# A minibinder against a DtxR-type helix-turn-helix protein

Target, an HTH dtxR-type domain-containing protein from the Terrabacteria group (possibly a single domain): MVLNESTENYLEAILMLSSKLPVVRSVDIANELGFKKPSISIAMKNLKEKEYITVTDAGYIYLTESGKKIAESTLERHEFFSKWLVSLGVDKATASDDACKIEHVLSQQSFDAIRNFVTNAK

Starting binder: SEDYFSKLSGEENRALAKFLLRQAKAAEEEEAAGEGLSPAERRRLRRRRDRLLAEFKREVKGYDDFAQ

Folding the sequences together gives this model.
């Protein structure tokens, strides 16, 4: 199943923030992604409805198992393409920005094919 | 911390870049077509992506060893 870009971006951001912060709140996500708070509130409601996150009464956001799998896959694609672009001479900031655009355009099948080729290059 | 990319030839990097650009173009066209796609149109787009993947595999010698 191919997910929309914003869903993957939010779940990836939550995963990244959870490694840096003791708890993740919607304000932390808004700051990370540069979005306005009303837009984040709508997005969190949608992710909760799809069961990719849970939200506590205190407003703490946690990935579910399914949400975490999507976030981890998206982060893997991001790191893969960012490193590839750096290896071609692109500066780290530009490579990261471009990787964010690339990571959403591939099916899992195509990404797996590229990853397997690169990691087993002979 | 892995530097797999340093082992790729210029030819392999060009093949990878070409594949990504064509997939990005395909994704753009699929997004623009949106919810109105007929079953036939969805099959055509899927076949196009499959062709792009097959072309990539041919260009990066030895890839068939992974397809098993």

The site is largely helical, formed by target residues from Phe80 to Leu88 and from Val105 to Asn120. The 68-residue binder meets it with an N-terminal loop and two helices, and every residue numbered above 68 belongs to the target. Structures and binding effects here are model predictions, and experiments might show otherwise.

Each variant is made from, and compared with, the baseline, meaning the best design up to that point.

## The two helices

The first variant combines R49P and D65M in helix 2. Binder Arg49 hydrogen-bonds to the backbone of target Val105, while Asp65 has no lasting contact. Predicted engagement of the target wanes, and the baseline stays. The variant cannot be placed reliably on the site. Proline, which lacks the amide hydrogen that a helix uses, probably distorts helix 2 as well as removing the arginine.

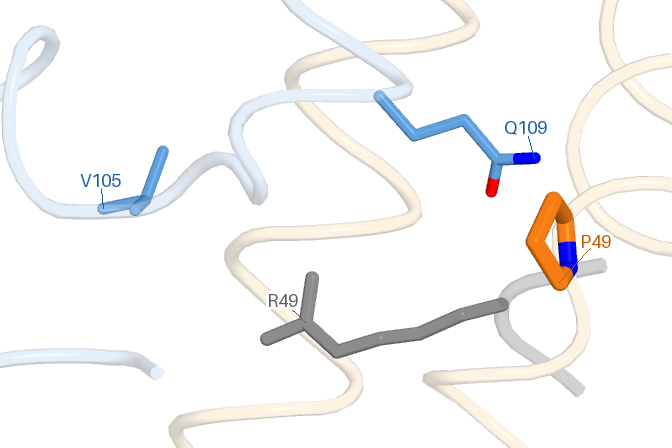
R49P overlaid on the baseline's pose near target Val105 and Gln109, with the old side chain gray, the new one orange and target residues blue. These views use one predicted model apiece and draw its polar contacts as dashes; the text counts only contacts that most of the models share.

Next come L20I and Y63F. Binder Leu20 lies against target Phe81, Trp84 and Leu106, and Tyr63 against Ala113 and Phe117. Should the pair be adopted, the target is expected to be held more tightly, so both are carried forward. Ile20 keeps the two aromatic partners and exchanges Leu106 for Ile102, while Phe63 retains only Phe117. The branched isoleucine may fit this hydrophobic patch better, though the two effects cannot be separated.

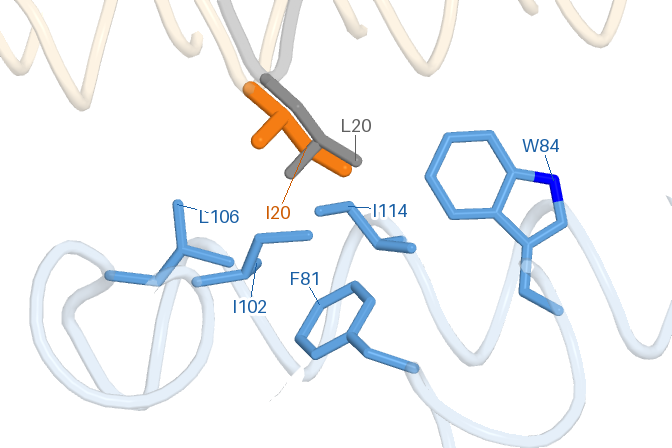
L20I among target Phe81, Trp84, Ile102, Leu106 and Ile114.

E12M and V60A alter two binder residues that both touch target Phe117. Carrying them, the binder is improved in predicted binding and becomes the baseline. Both positions keep Phe117, and Met12 also reaches Ala121. A flexible nonpolar chain plausibly suits the aromatic ring better than a carboxylate does, although the smaller Ala60 may contribute.

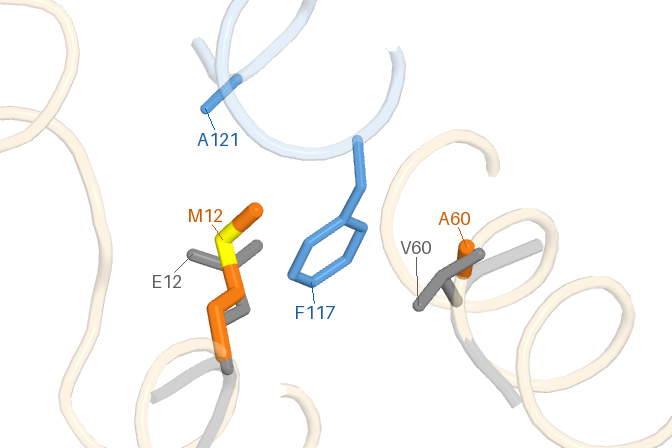
E12M and V60A beside target Phe117 and Ala121.

I20L restores the original leucine, together with A27K. In this baseline, binder Ile20 contacts target Phe81, Trp84, Ile102 and Ile114, and Ala27 grazes Val105. Here the changes lower computed binding and are dropped. Leu20 again touches Leu106 in place of Ile102, and Lys27 meets His104 and Val105. This agrees with a preference for isoleucine at position 20, but the added charge could also be costly.

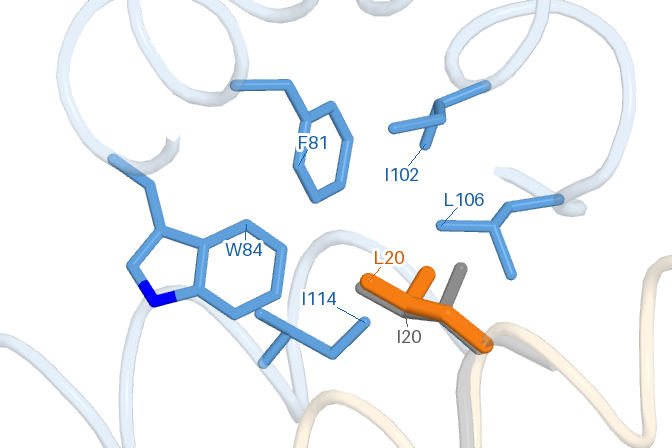
I20L among target Phe81, Trp84, Ile102, Leu106 and Ile114.

## The N-terminal loop and the Gln109 edge

Y4M, F5D and L16I arrive together. Binder Tyr4 touches target Val118 and Thr119; Phe5 spans Phe80, Lys83, Trp84, Ser87 and Val118; and Leu16 meets Trp84 and Ile114. Modelled engagement wanes sharply, and the variant is set aside. Asp5 makes no lasting contact, Met4 shifts to Phe80 and Trp84, and Ile16 adds Phe117. The likeliest cause is the exchange of a well-surrounded aromatic ring for a small charged group.

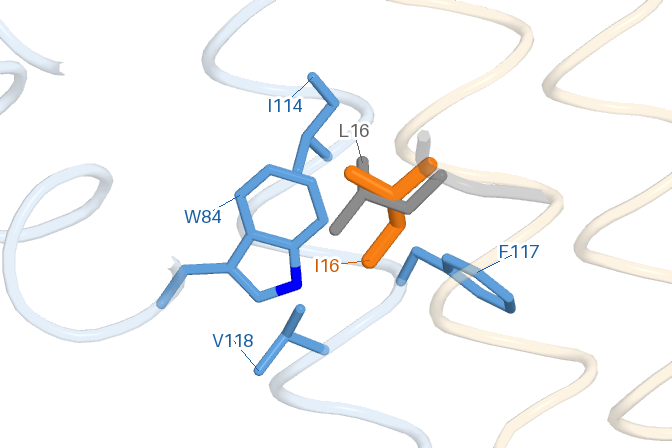
L16I with target Trp84, Ile114, Phe117 and Val118.

L8I and L53D replace binder leucines that rest against target Val118 and Gln109, respectively. Should they be adopted, the target is predicted to be held far more weakly, so neither is kept. Ile8 retains Val118 and adds Ala121, while Asp53 trades Gln109 for a hydrogen bond to Ser110. That bond probably cannot repay the cost of stripping water from a carboxylate.

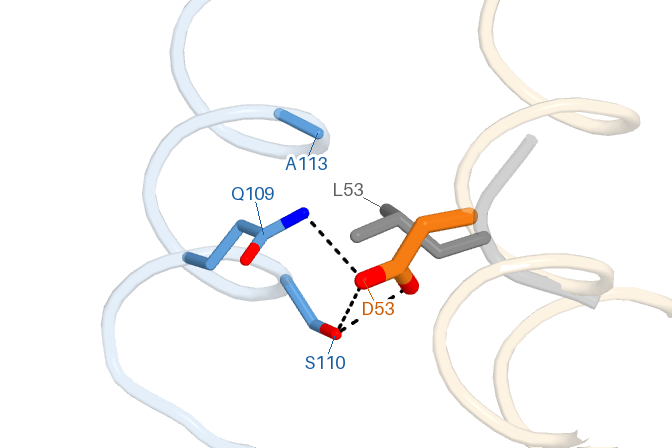
L53D near target Gln109, Ser110 and Ala113.

A24E and L53Q change binder Ala24, which touches target Val105, and the same leucine beside Gln109. Carrying these, the binder is greatly impaired in predicted binding, and the baseline stands. Gln53 keeps Gln109 and hydrogen-bonds to Ser110, Glu24 only brushes Ile102 and Val105, and binder Ile20 loses Ile114. Both polar replacements suggest that position 53 prefers a nonpolar side chain, though glutamate at the hydrophobic patch may share the blame.

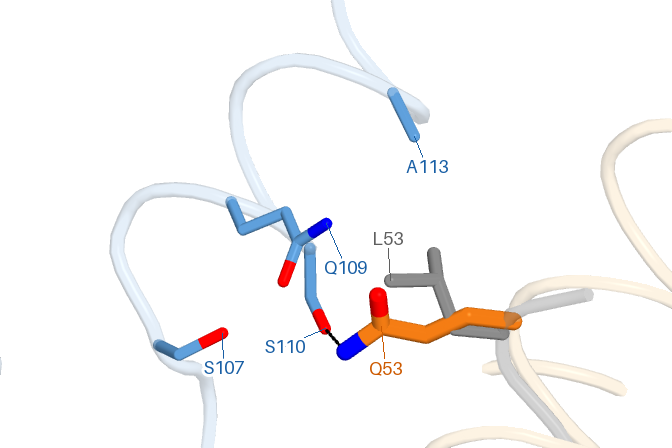
L53Q near target Ser107, Gln109, Ser110 and Ala113.

## The face of helix 1

F19E and Q23N lie a helical turn apart. Binder Phe19 covers target Ser110 and Ile114, and Gln23 touches Leu106. Here the changes lower computed binding steeply and are discarded. No dependable arrangement of the complex emerges, so the new contacts are unknown. A charge facing Ile114 is probably unfavorable, and the shorter asparagine may not reach Leu106.

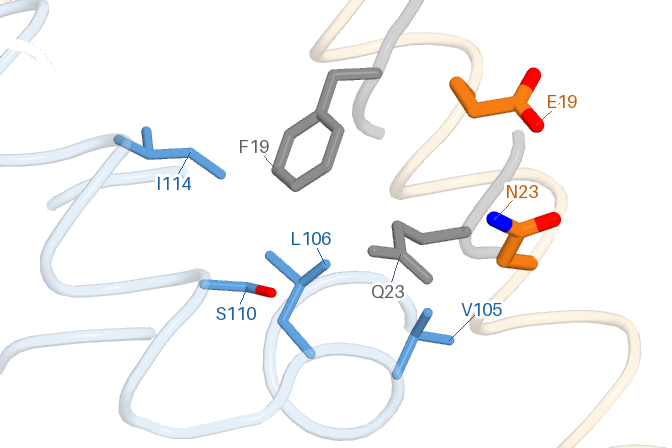
Q23N and F19E overlaid on the baseline's pose, with target Val105, Leu106, Ser110 and Ile114.

A17R and I20T affect binder Ala17, in glancing contact with target Trp84, and Ile20, set among Phe81, Trp84, Ile102 and Ile114. Predicted engagement wanes severely, and neither change survives. The binder's position again becomes uncertain. Threonine keeps isoleucine's branching but brings a hydroxyl into nonpolar surroundings, and arginine may crowd Trp84; either could account for the loss.

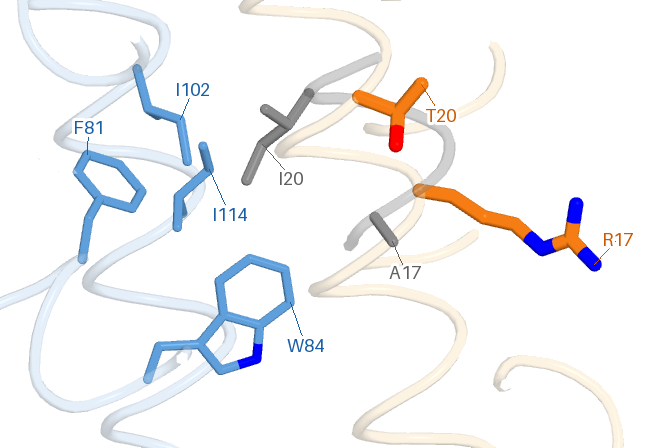
I20T and A17R overlaid on the baseline's pose, with target Phe81, Trp84, Ile102 and Ile114.

Another variant joins Y4P, L16I and Q23M. Binder Tyr4 contacts target Val118 and Thr119, Leu16 contacts Trp84 and Ile114, and Gln23 contacts Leu106. With these adopted, the target is expected to be held more tightly, and all three enter the baseline. Pro4 keeps Val118, Ile16 adds Phe117, and Met23 stays on Leu106, while binder Arg49 loses its hydrogen bond to Val105.

Better nonpolar contact or a stiffer loop could explain the gain. Since L16I also appeared alongside Y4M and F5D, that earlier loss more probably arose in the loop.

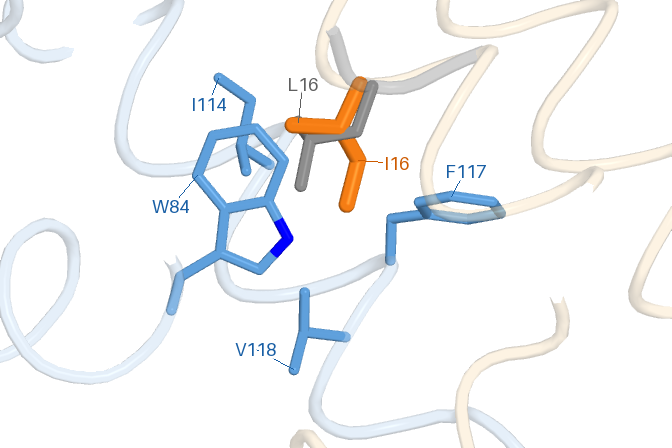
L16I amid target Trp84, Ile114, Phe117 and Val118.

## The rim of the site

D64L and A67N sit near the end of helix 2, where binder Asp64 grazes target Lys122 and Ala67 has no regular partner. Carrying both, the binder is essentially unchanged in predicted binding, so the baseline is retained. Leu64 meets Phe117 and Asn120, and Asn67 remains free. The added contacts may be too exposed to matter.

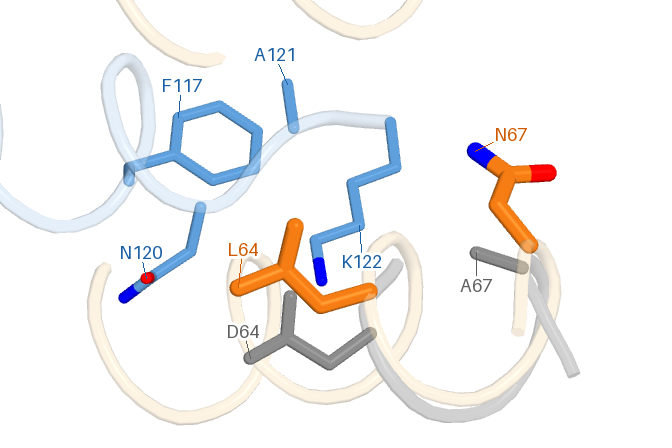
D64L and A67N with target Phe117, Asn120, Ala121 and Lys122.

K7R and N13H now accompany D64L. Binder Lys7 skims target Ala121 and Lys122, Asp64 skims Lys122, and Asn13 hydrogen-bonds to Trp84 while touching Leu88. Here the changes keep computed binding about steady and are not taken up. Arg7 contacts Lys122, and Leu64 reaches Phe117, Asn120 and Ala121. His13 reproduces both of asparagine's interactions, which suggests that either polar side chain can serve.

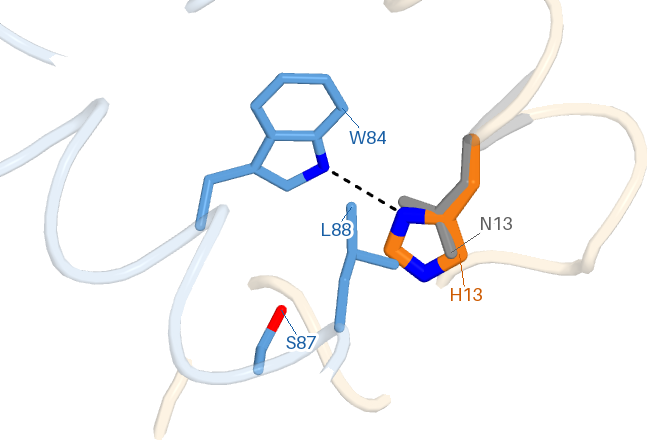
N13H beside target Trp84, Ser87 and Leu88.

K7R is then paired with G10P. Binder Lys7 has only its light contact with target Ala121 and Lys122, and Gly10 has none that persists. Modelled engagement remains much the same, as does the baseline. Arg7 settles against both residues, and Pro10 stays off the target. Proline is probably tolerated because it sits at the start of helix 1, where its missing amide hydrogen matters little.

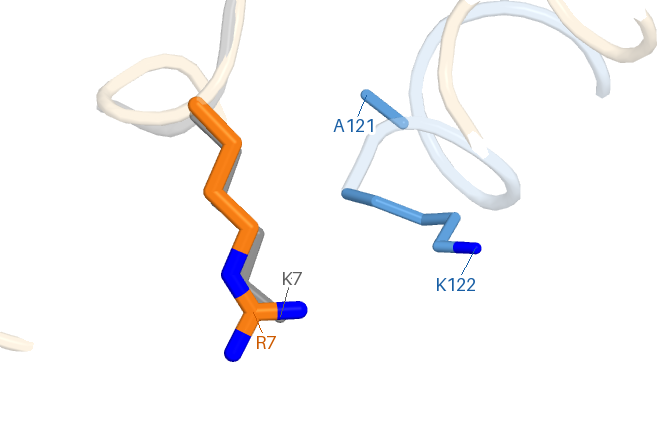
K7R beside target Ala121 and Lys122.

## Around Ile114 and along helix 2

F19W enlarges the binder ring that covers target Ser110 and Ile114, while D64V replaces the aspartate near Lys122. Should these be adopted, the target is predicted to be held far more weakly, and they are left out. Trp19 has no stable contact, and Val64 merely brushes Asn120. Binder Met23 gains Ser110, but Ile16 loses Ile114 and Ala27 loses Val105. The indole seems too large for this space and may displace helix 1.

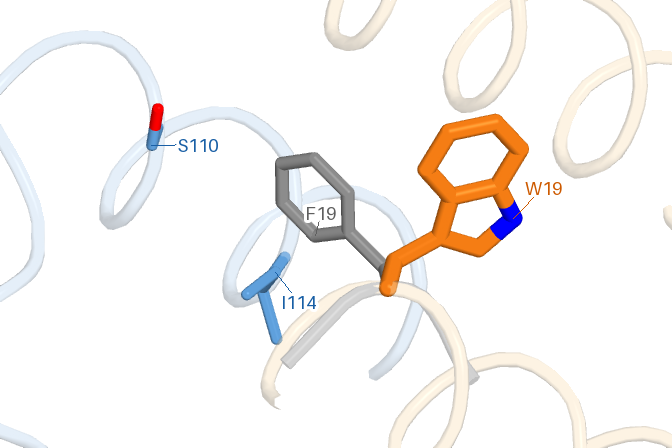
F19W with target Ser110 and Ile114.

N13S, I20A and A67I change the binder's hydrogen-bond partner for target Trp84, its isoleucine in the Phe81 patch, and an alanine without steady contacts. Carrying all three, the binder is severely impaired in predicted binding, and the baseline holds. No trustworthy bound structure results. Alanine would likely leave a cavity at position 20, and serine may be too short to reach Trp84.

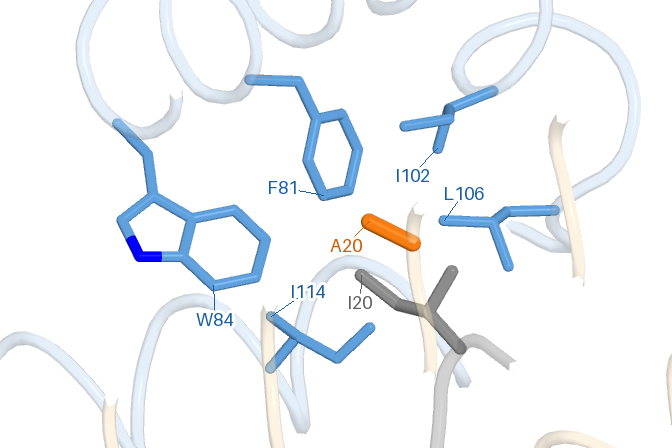
I20A among target Phe81, Trp84, Ile102, Leu106 and Ile114.

I20T returns with A67Y. Binder Ile20 touches target Phe81, Trp84, Ile102 and Ile114, whereas Ala67 lies clear of the site. Here the pair lowers computed binding greatly and is rejected. Thr20 retains only Ile102, and Tyr67 finds no partner. Lost hydrophobic contact at position 20 is the simplest reading, consistent with the other variants that shrink this residue.

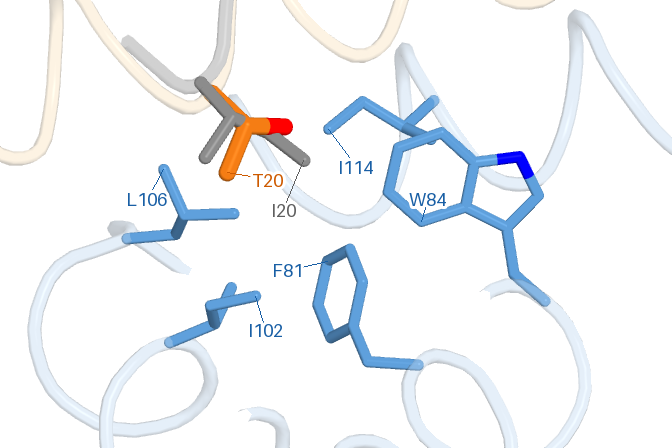
I20T among target Phe81, Trp84, Ile102, Leu106 and Ile114.

S38T, in the loop between the binder's helices, is combined with D64L and A67N. Of the old residues, only Asp64 touches the target, lightly, at Lys122. Predicted engagement persists almost unchanged, and the baseline is kept. Leu64 again meets Phe117 and Asn120, while Thr38 and Asn67 stay clear. Once more, extra contact at this edge brings no evident benefit.

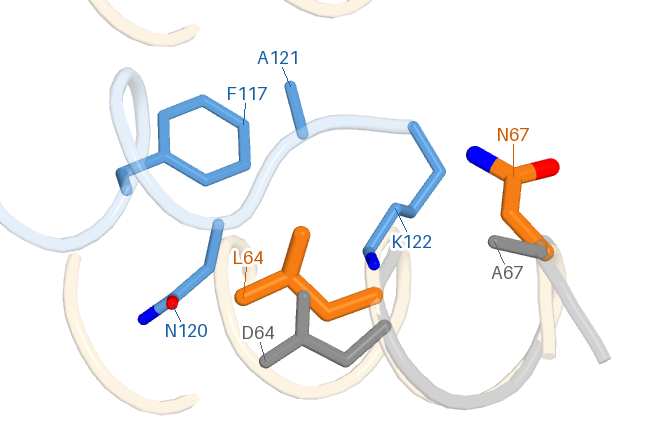
D64L and A67N near target Phe117, Asn120, Ala121 and Lys122.

A15D and F56Q alter binder Ala15, which has no lasting target contact, and Phe56, which lies across target Ala113, Ile114 and Phe117. Should they be adopted, the target is expected to be held much more weakly, so the baseline remains. The variant has no well-defined placement. Glutamine probably cannot replace the ring on this nonpolar surface, and aspartate may also destabilize helix 1.

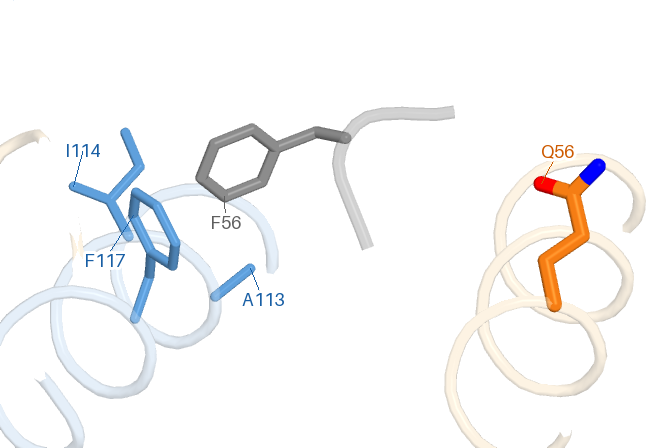
F56Q overlaid on the baseline's pose, with target Ala113, Ile114 and Phe117.

## The interface as a whole

The best design carries Y4P, E12M, L16I, L20I, Q23M, V60A and Y63F. Its predicted binding is far better than that of the starting binder, and its interface is modelled with confidence.

Final binder: SEDPFSKLSGEMNRAIAKFILRMAKAAEEEEAAGEGLSPAERRRLRRRRDRLLAEFKREAKGFDDFAQ

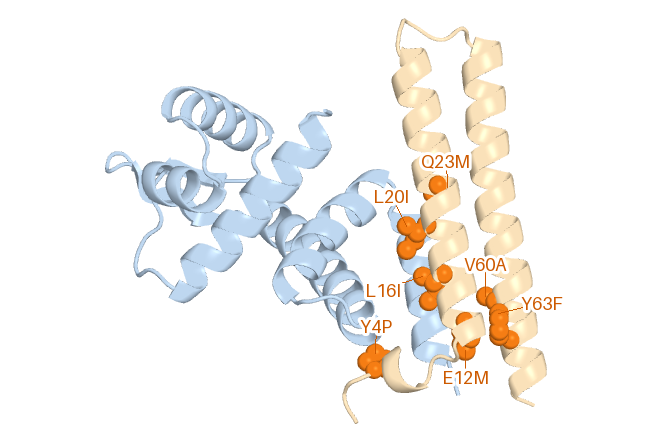
The final complex, with the target pale blue, the binder pale orange and side chains that differ from the start as orange spheres.

The predictions favor a closely fitted nonpolar face over target Phe81, Trp84, Ile114 and Phe117. Because every variant bears several changes, the preferences at individual positions are inferences. The interface appears to rest on binder phenylalanines at 5, 19 and 56, isoleucine at 20 and leucine at 53. Around these, the favored combination has methionines at 12 and 23, isoleucine at 16, proline at 4, alanine at 60 and phenylalanine at 63. Position 13 suits a hydrogen-bond partner for target Trp84, either asparagine or histidine.

The predictions disfavor charged or polar replacements at the main nonpolar positions, even when a new hydrogen bond forms. They also argue against a smaller residue at 20, tryptophan at 19 and proline within helix 2. Added rim contacts from binder positions 7 and 64 make little predicted difference, so this target appears chiefly to want nonpolar side chains of matching size and shape at the center of the site.